Side-chain swaps in a minibinder against an Actinomycetes family I36 peptidase inhibitor

The surface covered by this 67-residue minibinder was an exposed strand and its neighbouring loops on a peptidase inhibitor family I36 protein from Actinomycetes. Every structure and outcome here was computed, and none was measured.

Target: MRKVKMMRTAAALALAVGTMTAVTATQAQAAEAAASHGCPSGYVCAYPGAGWNGDRPSHKWYTYGAHNLSNMVGTYRLYNNQTGGATVRTCTGYNGTGCQGYLPAGWYIDKDMTPINSITLQP

Starting binder: QETEAERRRRKYEELRAFLEARFADKLRSPKNRRKFEEMMDDVRDNGHQGFANPRALAAFSAWLDKD

Co-folded model of the target and the binder:
């Protein structure tokens, strides 16, 4: 059927295509791993201060819906590491009431969380 | 020398200009414009927002596509 050839045309073409695909996939996976900041994929994370706190989030949330907060005073970095078009909102009321803004997946915001009493995660 | 307030404003304007240019077609939708403006109001009113992973722009595009 198809022979080895070699070495020259078919093998080079296959290696080039496979190499480019493998490099692209590896490059994307490495960039995703480097950008996790200790926040597992699918999670929303919060970090005290206006930085990544050494890649150690103080809070993590996974399930869609409202999450009531307690004792989050001052500036936090809120990082949305969810997938797809999932967002997080910050809400001044409990149980996802009084929400404002949208933080898309892959984005972060440094925000004074003192007036915030819940967040919502939505697909 | 740029103040912190001036730096925040400059980064906000740079982000807005980038997103408006990159997603101009999608932002012609009134629904998508409202979603975008609510996001950008939060950026304007808070300290600093940025991208932290390579999927951020694809995720933003997917979010605009949602009802």
């Amino acid at each position: 059927m198809r022979k080895v050839k070699m070495m020259r045309t078919a093998a080079a073409l296959a290696l080039a295509v496979g190499t480019m695909t493998a490099v692209t996939a590896t490059q994307a996976q490495a960039a995703e791993a480097a950008a996790s900041h200790g926040c597992p994929s699918g999670y929303v994370c919060a970090y005290p201060g206006a930085g990544w706190n050494g890649d150690r989030p103080s809070h993590k949330w996974y399930t869609y819906g409202a999450h009531n907060l307690s004792n989050m005073v001052g500036t936090y970095r809120l990082y949305n590491n969810q997938t797809g078009g999932a967002t997080v909102r910050t809400c001044t009321g409990y149980n996802g009431t009084g929400c404002q803004g949208y933080l898309p997946a892959g984005w972060y915001i440094d925000k004074d969380m003192t007036p915030i009493n819940s967040i919502t995660l939505q697909p | 020398q740029e103040t912190e307030a001036e730096r925040r404003r400059r980064k906000y304007e740079e982000l807005r200009a980038f997103l408006e240019a990159r997603f101009a077609d999608k932002l012609r939708s009134p629904k998508n414009r409202r979603k975008f403006e609510e996001m950008m109001d939060d950026v304007r009113d808070n300290g600093h927002q940025g991208f932290a992973n390579p999927r951020a722009l694809a995720a933003f595009s997917a979010w605009l596509d949602k009802d």

The binder's short strand paired with the target's edge from Gly106 to Asp110. Its three helices gathered around target Trp107, and the second also faced target Arg89 and Lys111. Each variant was built on and compared with the current lead, initially this starting design.

Variant 1. N46D with A52D reduced predicted binding sharply. Binder Asp46, in the second helix, gained a salt bridge to target Lys111. However, Ala52, just past the binder's strand, had nestled against target Trp52, Tyr79 and Tyr108 and made a backbone hydrogen bond to Gly106, whereas Asp52 engaged only His37. A charge may suit that aromatic site poorly, though neither swap was tested alone.

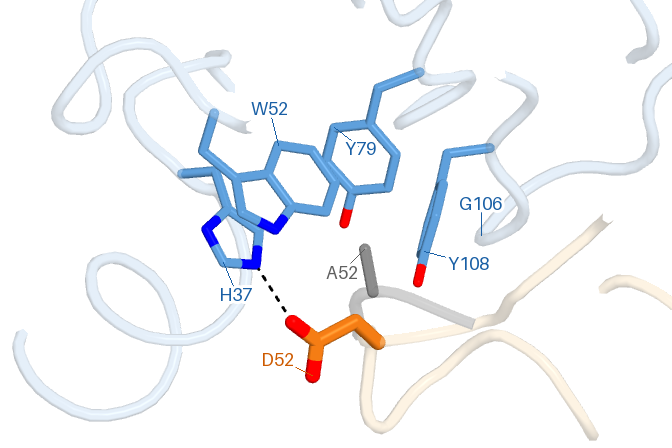
A52D near target His37, Trp52, Tyr79, Gly106 and Tyr108, with the old side chain gray, the new one orange and target residues blue. Each close-up shows one of several predicted models, with close polar atoms joined by dashes; a bond that most other predictions lack is treated as absent in the text.

Variant 2. F51M and P54R together left predicted binding greatly reduced. Binder Phe51 had rested against target Trp107, and loop residue Pro54 against Ala31 and Glu32. The variant could not be placed reliably, so any cost from losing an aromatic ring or a rigid proline remained conjecture.

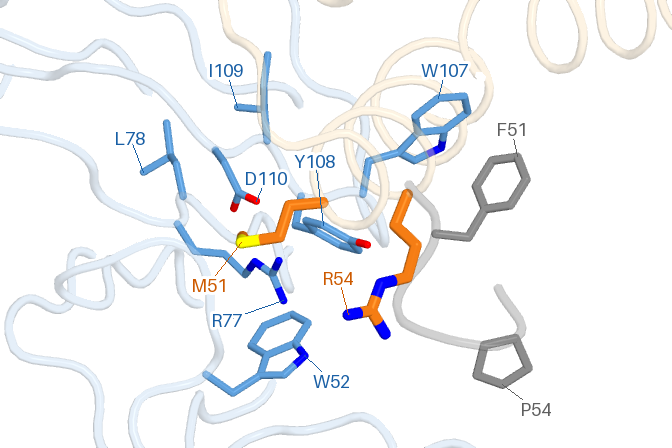
F51M and P54R laid onto the earlier pose, with target Trp52, Trp107 and Tyr108 among the residues drawn.

Variant 3. With H48V, predicted binding was much reduced. Histidine in the binder's strand had touched and hydrogen-bonded target Tyr108 while pairing its backbone with Asp110. Valine met Trp107 and Ile109 instead. Its greasy contacts apparently could not replace those directional bonds.

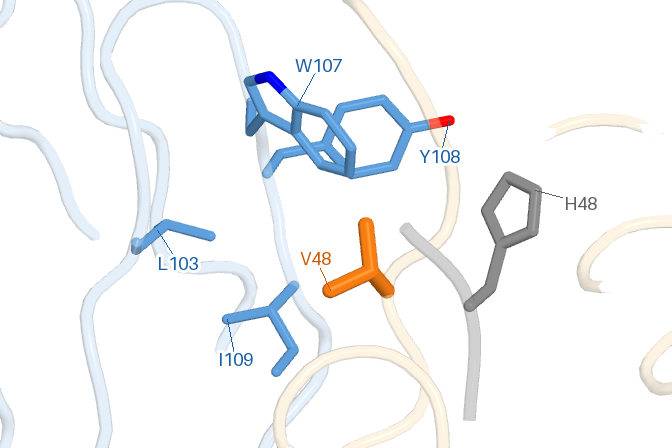
H48V beside target Leu103, Trp107, Tyr108 and Ile109, with the old binder laid onto the new pose.

Variant 4. Predicted binding was heavily reduced by E38R plus R55M. Binder Glu38 in the second helix and Arg55 in the third had formed salt bridges with target Arg89 and Glu32, respectively. Neither replacement kept a stable contact, and the bridge from binder Asp42 to target Lys111 also went.

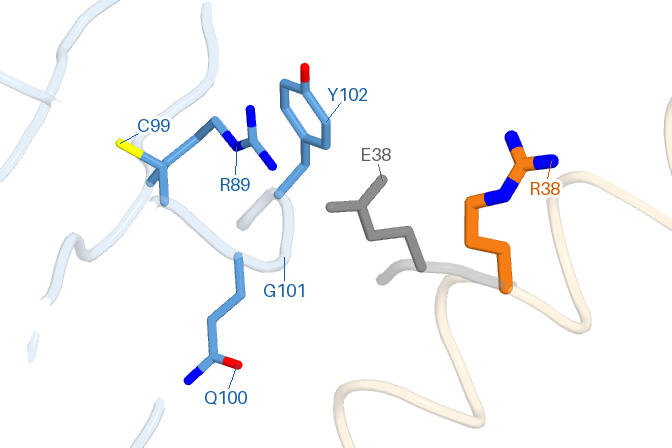
E38R with target Arg89, Gln100, Gly101 and Tyr102.

Variant 5. E38K alone brought a large reduction in predicted binding. Lysine lost both the glutamate's bridge to target Arg89 and its contact with Tyr102. Both positive residues tried here disengaged, which suggests that Arg89 favors an acidic partner and repels a basic one.

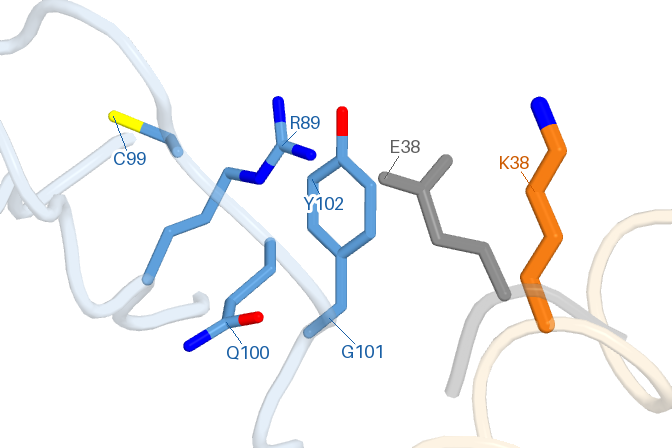
E38K with target Arg89, Gln100, Gly101 and Tyr102.

Variant 6. A56L combined with A59V reduced predicted binding steeply. In the binder's third helix, Ala56 had lain against target Gly106 and Trp107, and Ala59 against Ala105. No dependable pose emerged. Added bulk may have kept the helix from approaching so closely.

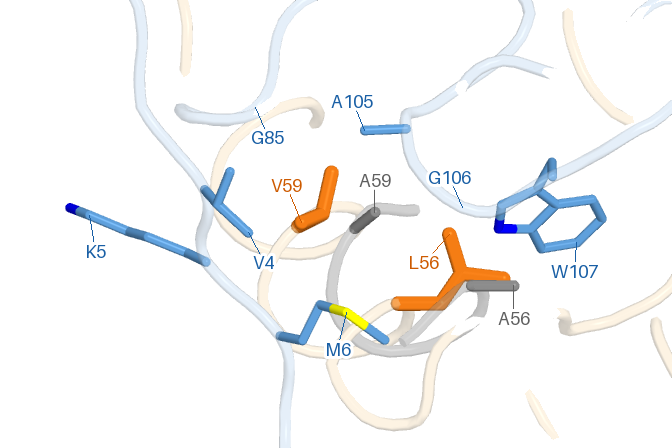
A56L and A59V with target Gly85, Ala105, Gly106 and Trp107.

Variant 7. For N46H with A52V, predicted binding was greatly reduced. Binder His46 still touched target Lys111, and Val52 kept alanine's aromatic neighbours, but its backbone bond to Gly106 vanished, as did the bond from binder Asn53 to target Asn81. The branched valine may have nudged the loop away, though His46 could have contributed.

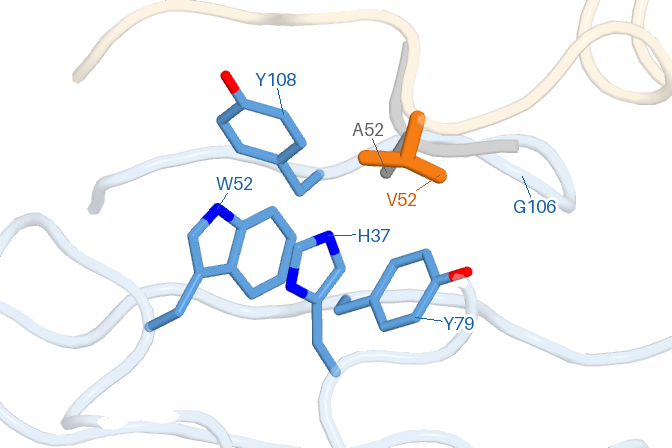
A52V among target His37, Trp52, Tyr79, Gly106 and Tyr108.

Variant 8. Pairing F51I with A52R left predicted binding severely reduced. Binder Ile51 touched target Gly106 rather than Trp107, and Arg52 found no lasting partner. The backbone bond between binder His48 and target Asp110 broke too, so the strand seems to have shifted.

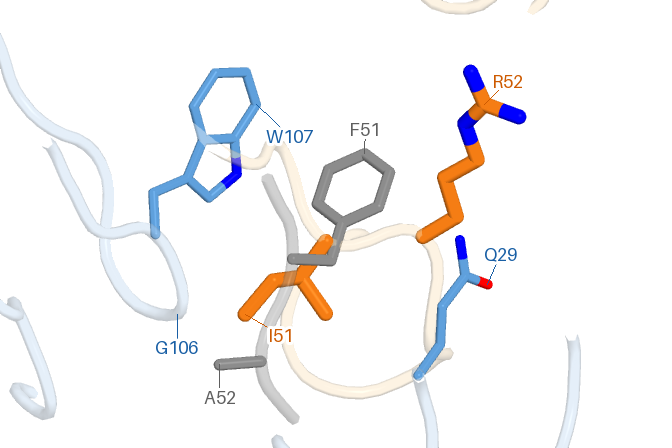
A52R and F51I with target Gln29, Gly106 and Trp107, the old binder laid onto the new pose.

Variant 9. A56F with A59V reduced predicted binding by a wide margin. Larger side chains again replaced the binder alanines facing target Ala105 to Trp107, and again the pose was uncertain. Crowding was plausible, but both attempts included A59V, so position 56 could not be singled out.

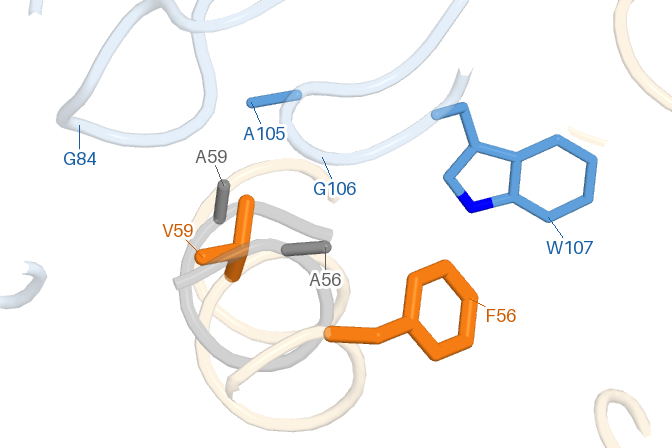
A56F and A59V with target Gly84, Ala105, Gly106 and Trp107.

Variant 10. The single swap F51K strongly reduced predicted binding. Lysine gave up phenylalanine's contact with target Trp107, and neighbouring binder Ala52 lost target Trp52. A flat, nonpolar ring probably suits this spot better than a flexible charged chain, consistent with the methionine and isoleucine variants.

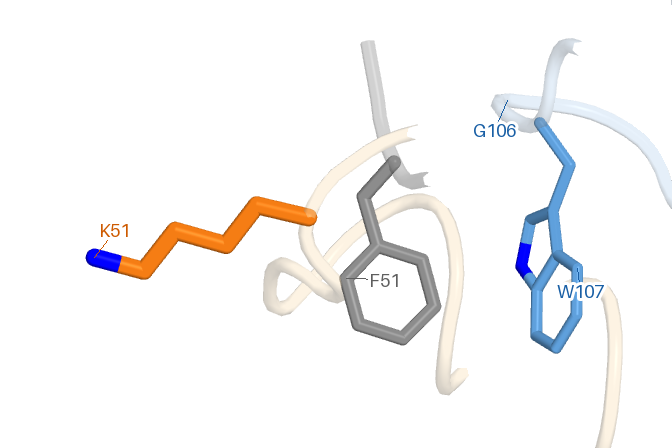
F51K beside target Gly106 and Trp107.

Variant 11. Predicted binding was much reduced when H48F accompanied A52N. Binder Phe48 only grazed target Tyr108 and Ile109, losing histidine's hydrogen bonds. Asn52 kept the backbone bond to target Gly106 and hydrogen-bonded Tyr79, but lost alanine's snug aromatic contacts. Either change could have been costly.

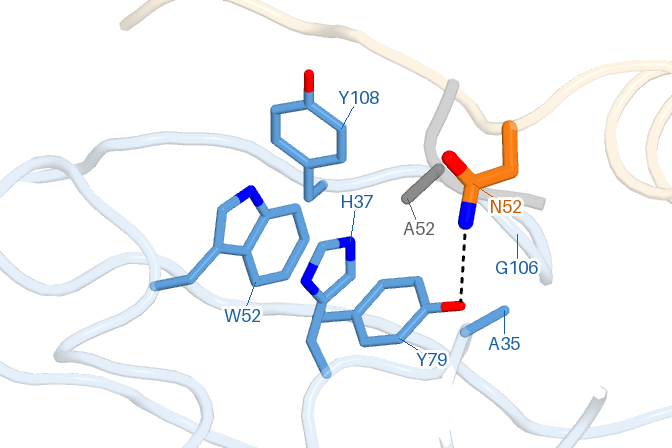
A52N with target His37, Trp52, Tyr79, Gly106 and Tyr108.

Variant 12. D42Q produced a large reduction in predicted binding. In the binder's second helix, glutamine stayed against target Gly101, reached Ile109 and bonded to the backbone of Tyr102, but lost aspartate's salt bridge to Lys111. The negative charge was apparently worth more than the added contacts.

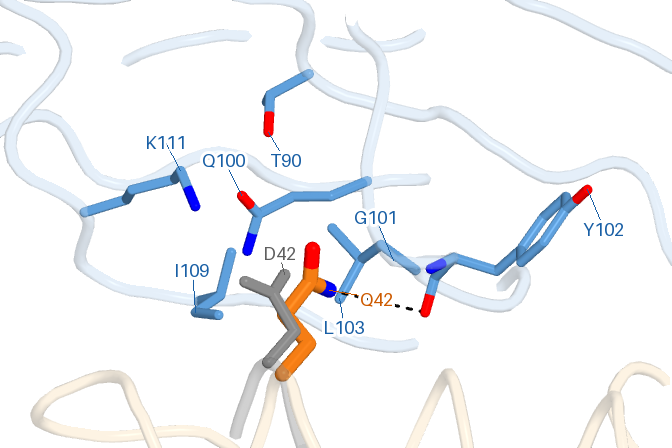
D42Q with target Gly101, Tyr102, Ile109 and Lys111.

Variant 13. V43L with R55Y improved predicted binding, and this became the current lead. Binder Val43, in the second helix, had only brushed target Ile109, while the longer leucine reached both Ile109 and Trp107. Tyr55 made no persistent contact, giving up the bridge to target Glu32. Better hydrophobic filling was a plausible cause, but the swaps were not separated.

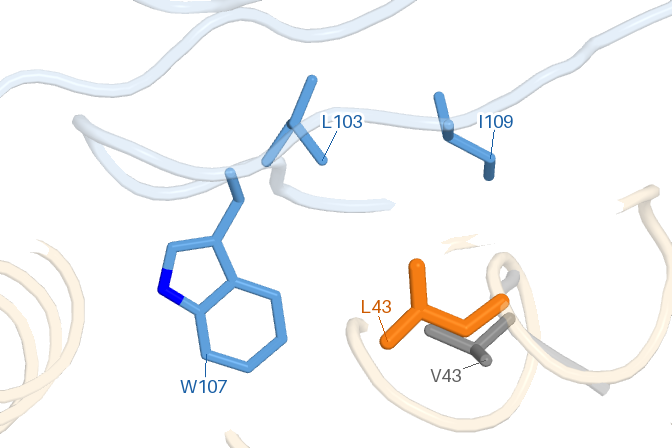
V43L beside target Leu103, Trp107 and Ile109.

Variant 14. A52N plus K66T reduced predicted binding substantially. Binder Asn52 kept its backbone bond to target Gly106 but traded the aromatic contacts for hydrogen bonds to His37 and the Ala35 backbone. Near the binder's end, Thr66 lost lysine's contacts with target Gly85 and Pro123, so the cost may have been shared.

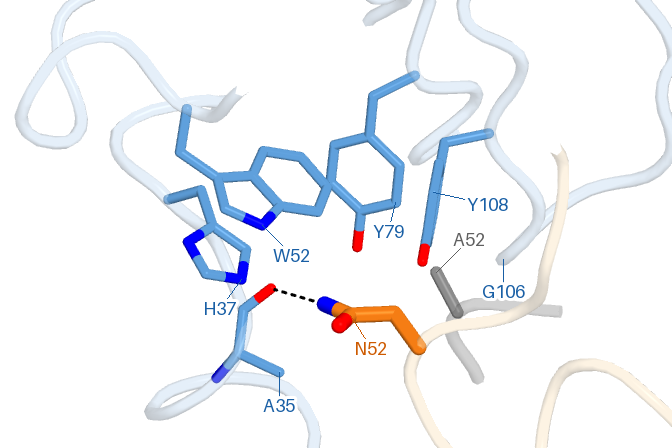
A52N with target Ala35, His37, Trp52, Tyr79 and Tyr108.

Variant 15. With Q49P and Y55R, predicted binding was improved, and both were carried forward, restoring the original arginine. Binder Pro49, like the glutamine, only skimmed target Tyr108 and Ile109, and Arg55 just reached Ala105. Binder Asn53 gained a backbone bond to target Gly106, while Leu43 lost Ile109. Proline may have steadied the strand, but the contacts gave no clear explanation.

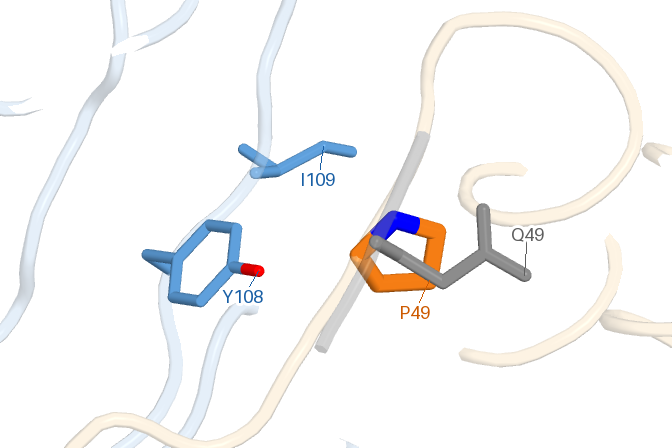
Q49P near target Tyr108 and Ile109, with the old binder laid onto the new pose.

Variant 16. Q1S with D42N left predicted binding sharply reduced. The binder's first residue had no regular target contact in either form. Asn42, like glutamine earlier, bonded to the backbone of target Tyr102 and lost the bridge to Lys111. Binder Glu38 also let go of target Arg89. Since asparagine is about aspartate's size, charge was the likely issue.

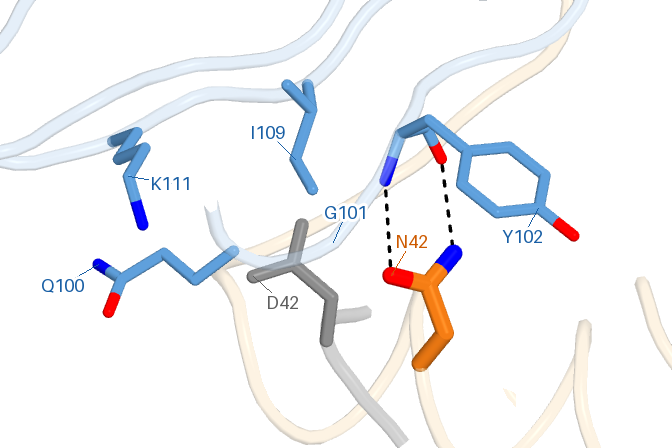
D42N with target Gln100, Gly101, Tyr102 and Lys111.

Variant 17. A59G improved predicted binding and joined the current lead. Binder alanine had pressed against target Ala105, whereas glycine lightly touched Gly84, Gly85, Pro104 and Ala105. Glycine usually destabilizes a helix, but removing the methyl may have eased this helix's fit against the target loops, consistent with both Val59 variants.

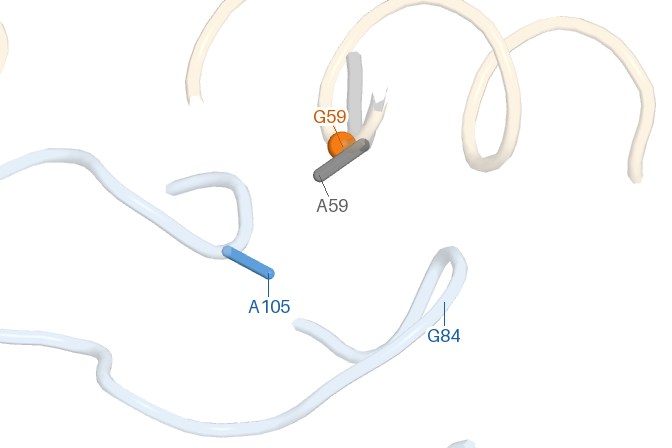
A59G near target Gly84 and Ala105.

Variant 18. Predicted binding was reduced by G50N, though less drastically than in the earlier losses. Glycine in the binder's strand had paired its backbone with target Tyr108, which asparagine hardly touched. Binder His48 lost its bond to target Asp110, and binder Ala52 left target Trp52 and Tyr79. Adding a side chain probably disturbed the strand pairing.

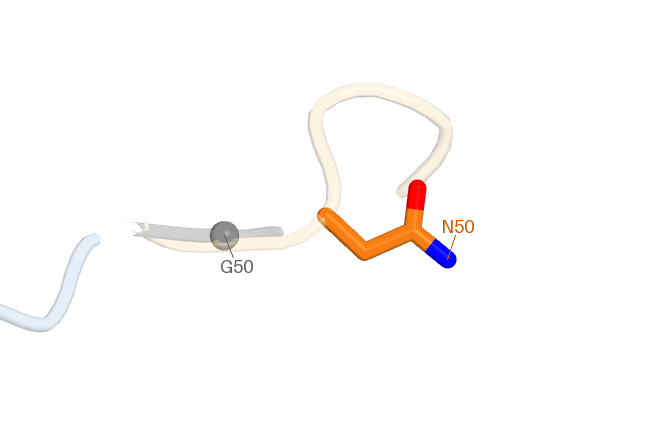
G50N with the old binder laid onto the new pose and no target residue near enough to draw.

The best design overall was variant 17, carrying V43L, Q49P and A59G. Its modelled interface was confident, and its predicted binding was greatly improved over the start.

Final binder: QETEAERRRRKYEELRAFLEARFADKLRSPKNRRKFEEMMDDLRDNGHPGFANPRALAGFSAWLDKD

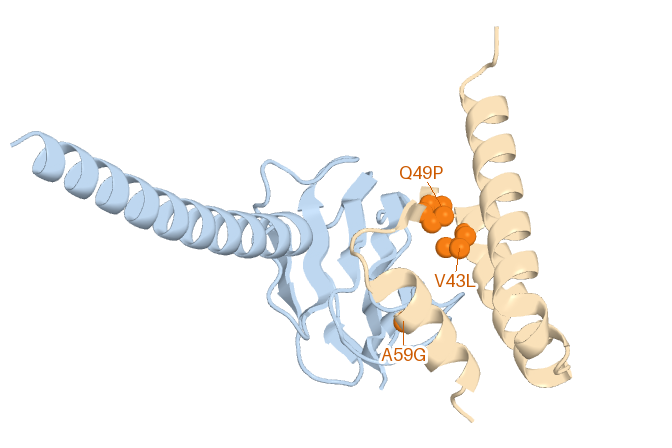
The final complex, with the target pale blue, the binder pale orange and side chains that differ from the start as orange spheres.

The predictions favor a binder that pairs closely with the target's exposed strand, using His48, Gly50, Ala52 and Asn53 to make backbone bonds to target Asp110, Tyr108 and Gly106. They favor nonpolar cover for target Trp107, supplied by binder Phe51, Leu15, Leu19 and Phe60, although only Phe51 was varied. They also favor acids at binder positions 38 and 42, opposite target Arg89 and Lys111.

Small side chains appear preferable at the close approaches: glycine at binder positions 50 and 59 and, on evidence from paired swaps only, alanine at 52 and 56. Leu43 and Pro49 are worth keeping, though neither was tested alone. The predictions argue against a positive charge at 38, a neutral amide at 42, hydrophobic replacements for His48, loss of the ring at 51, and bulk that crowds the target's strand or loops.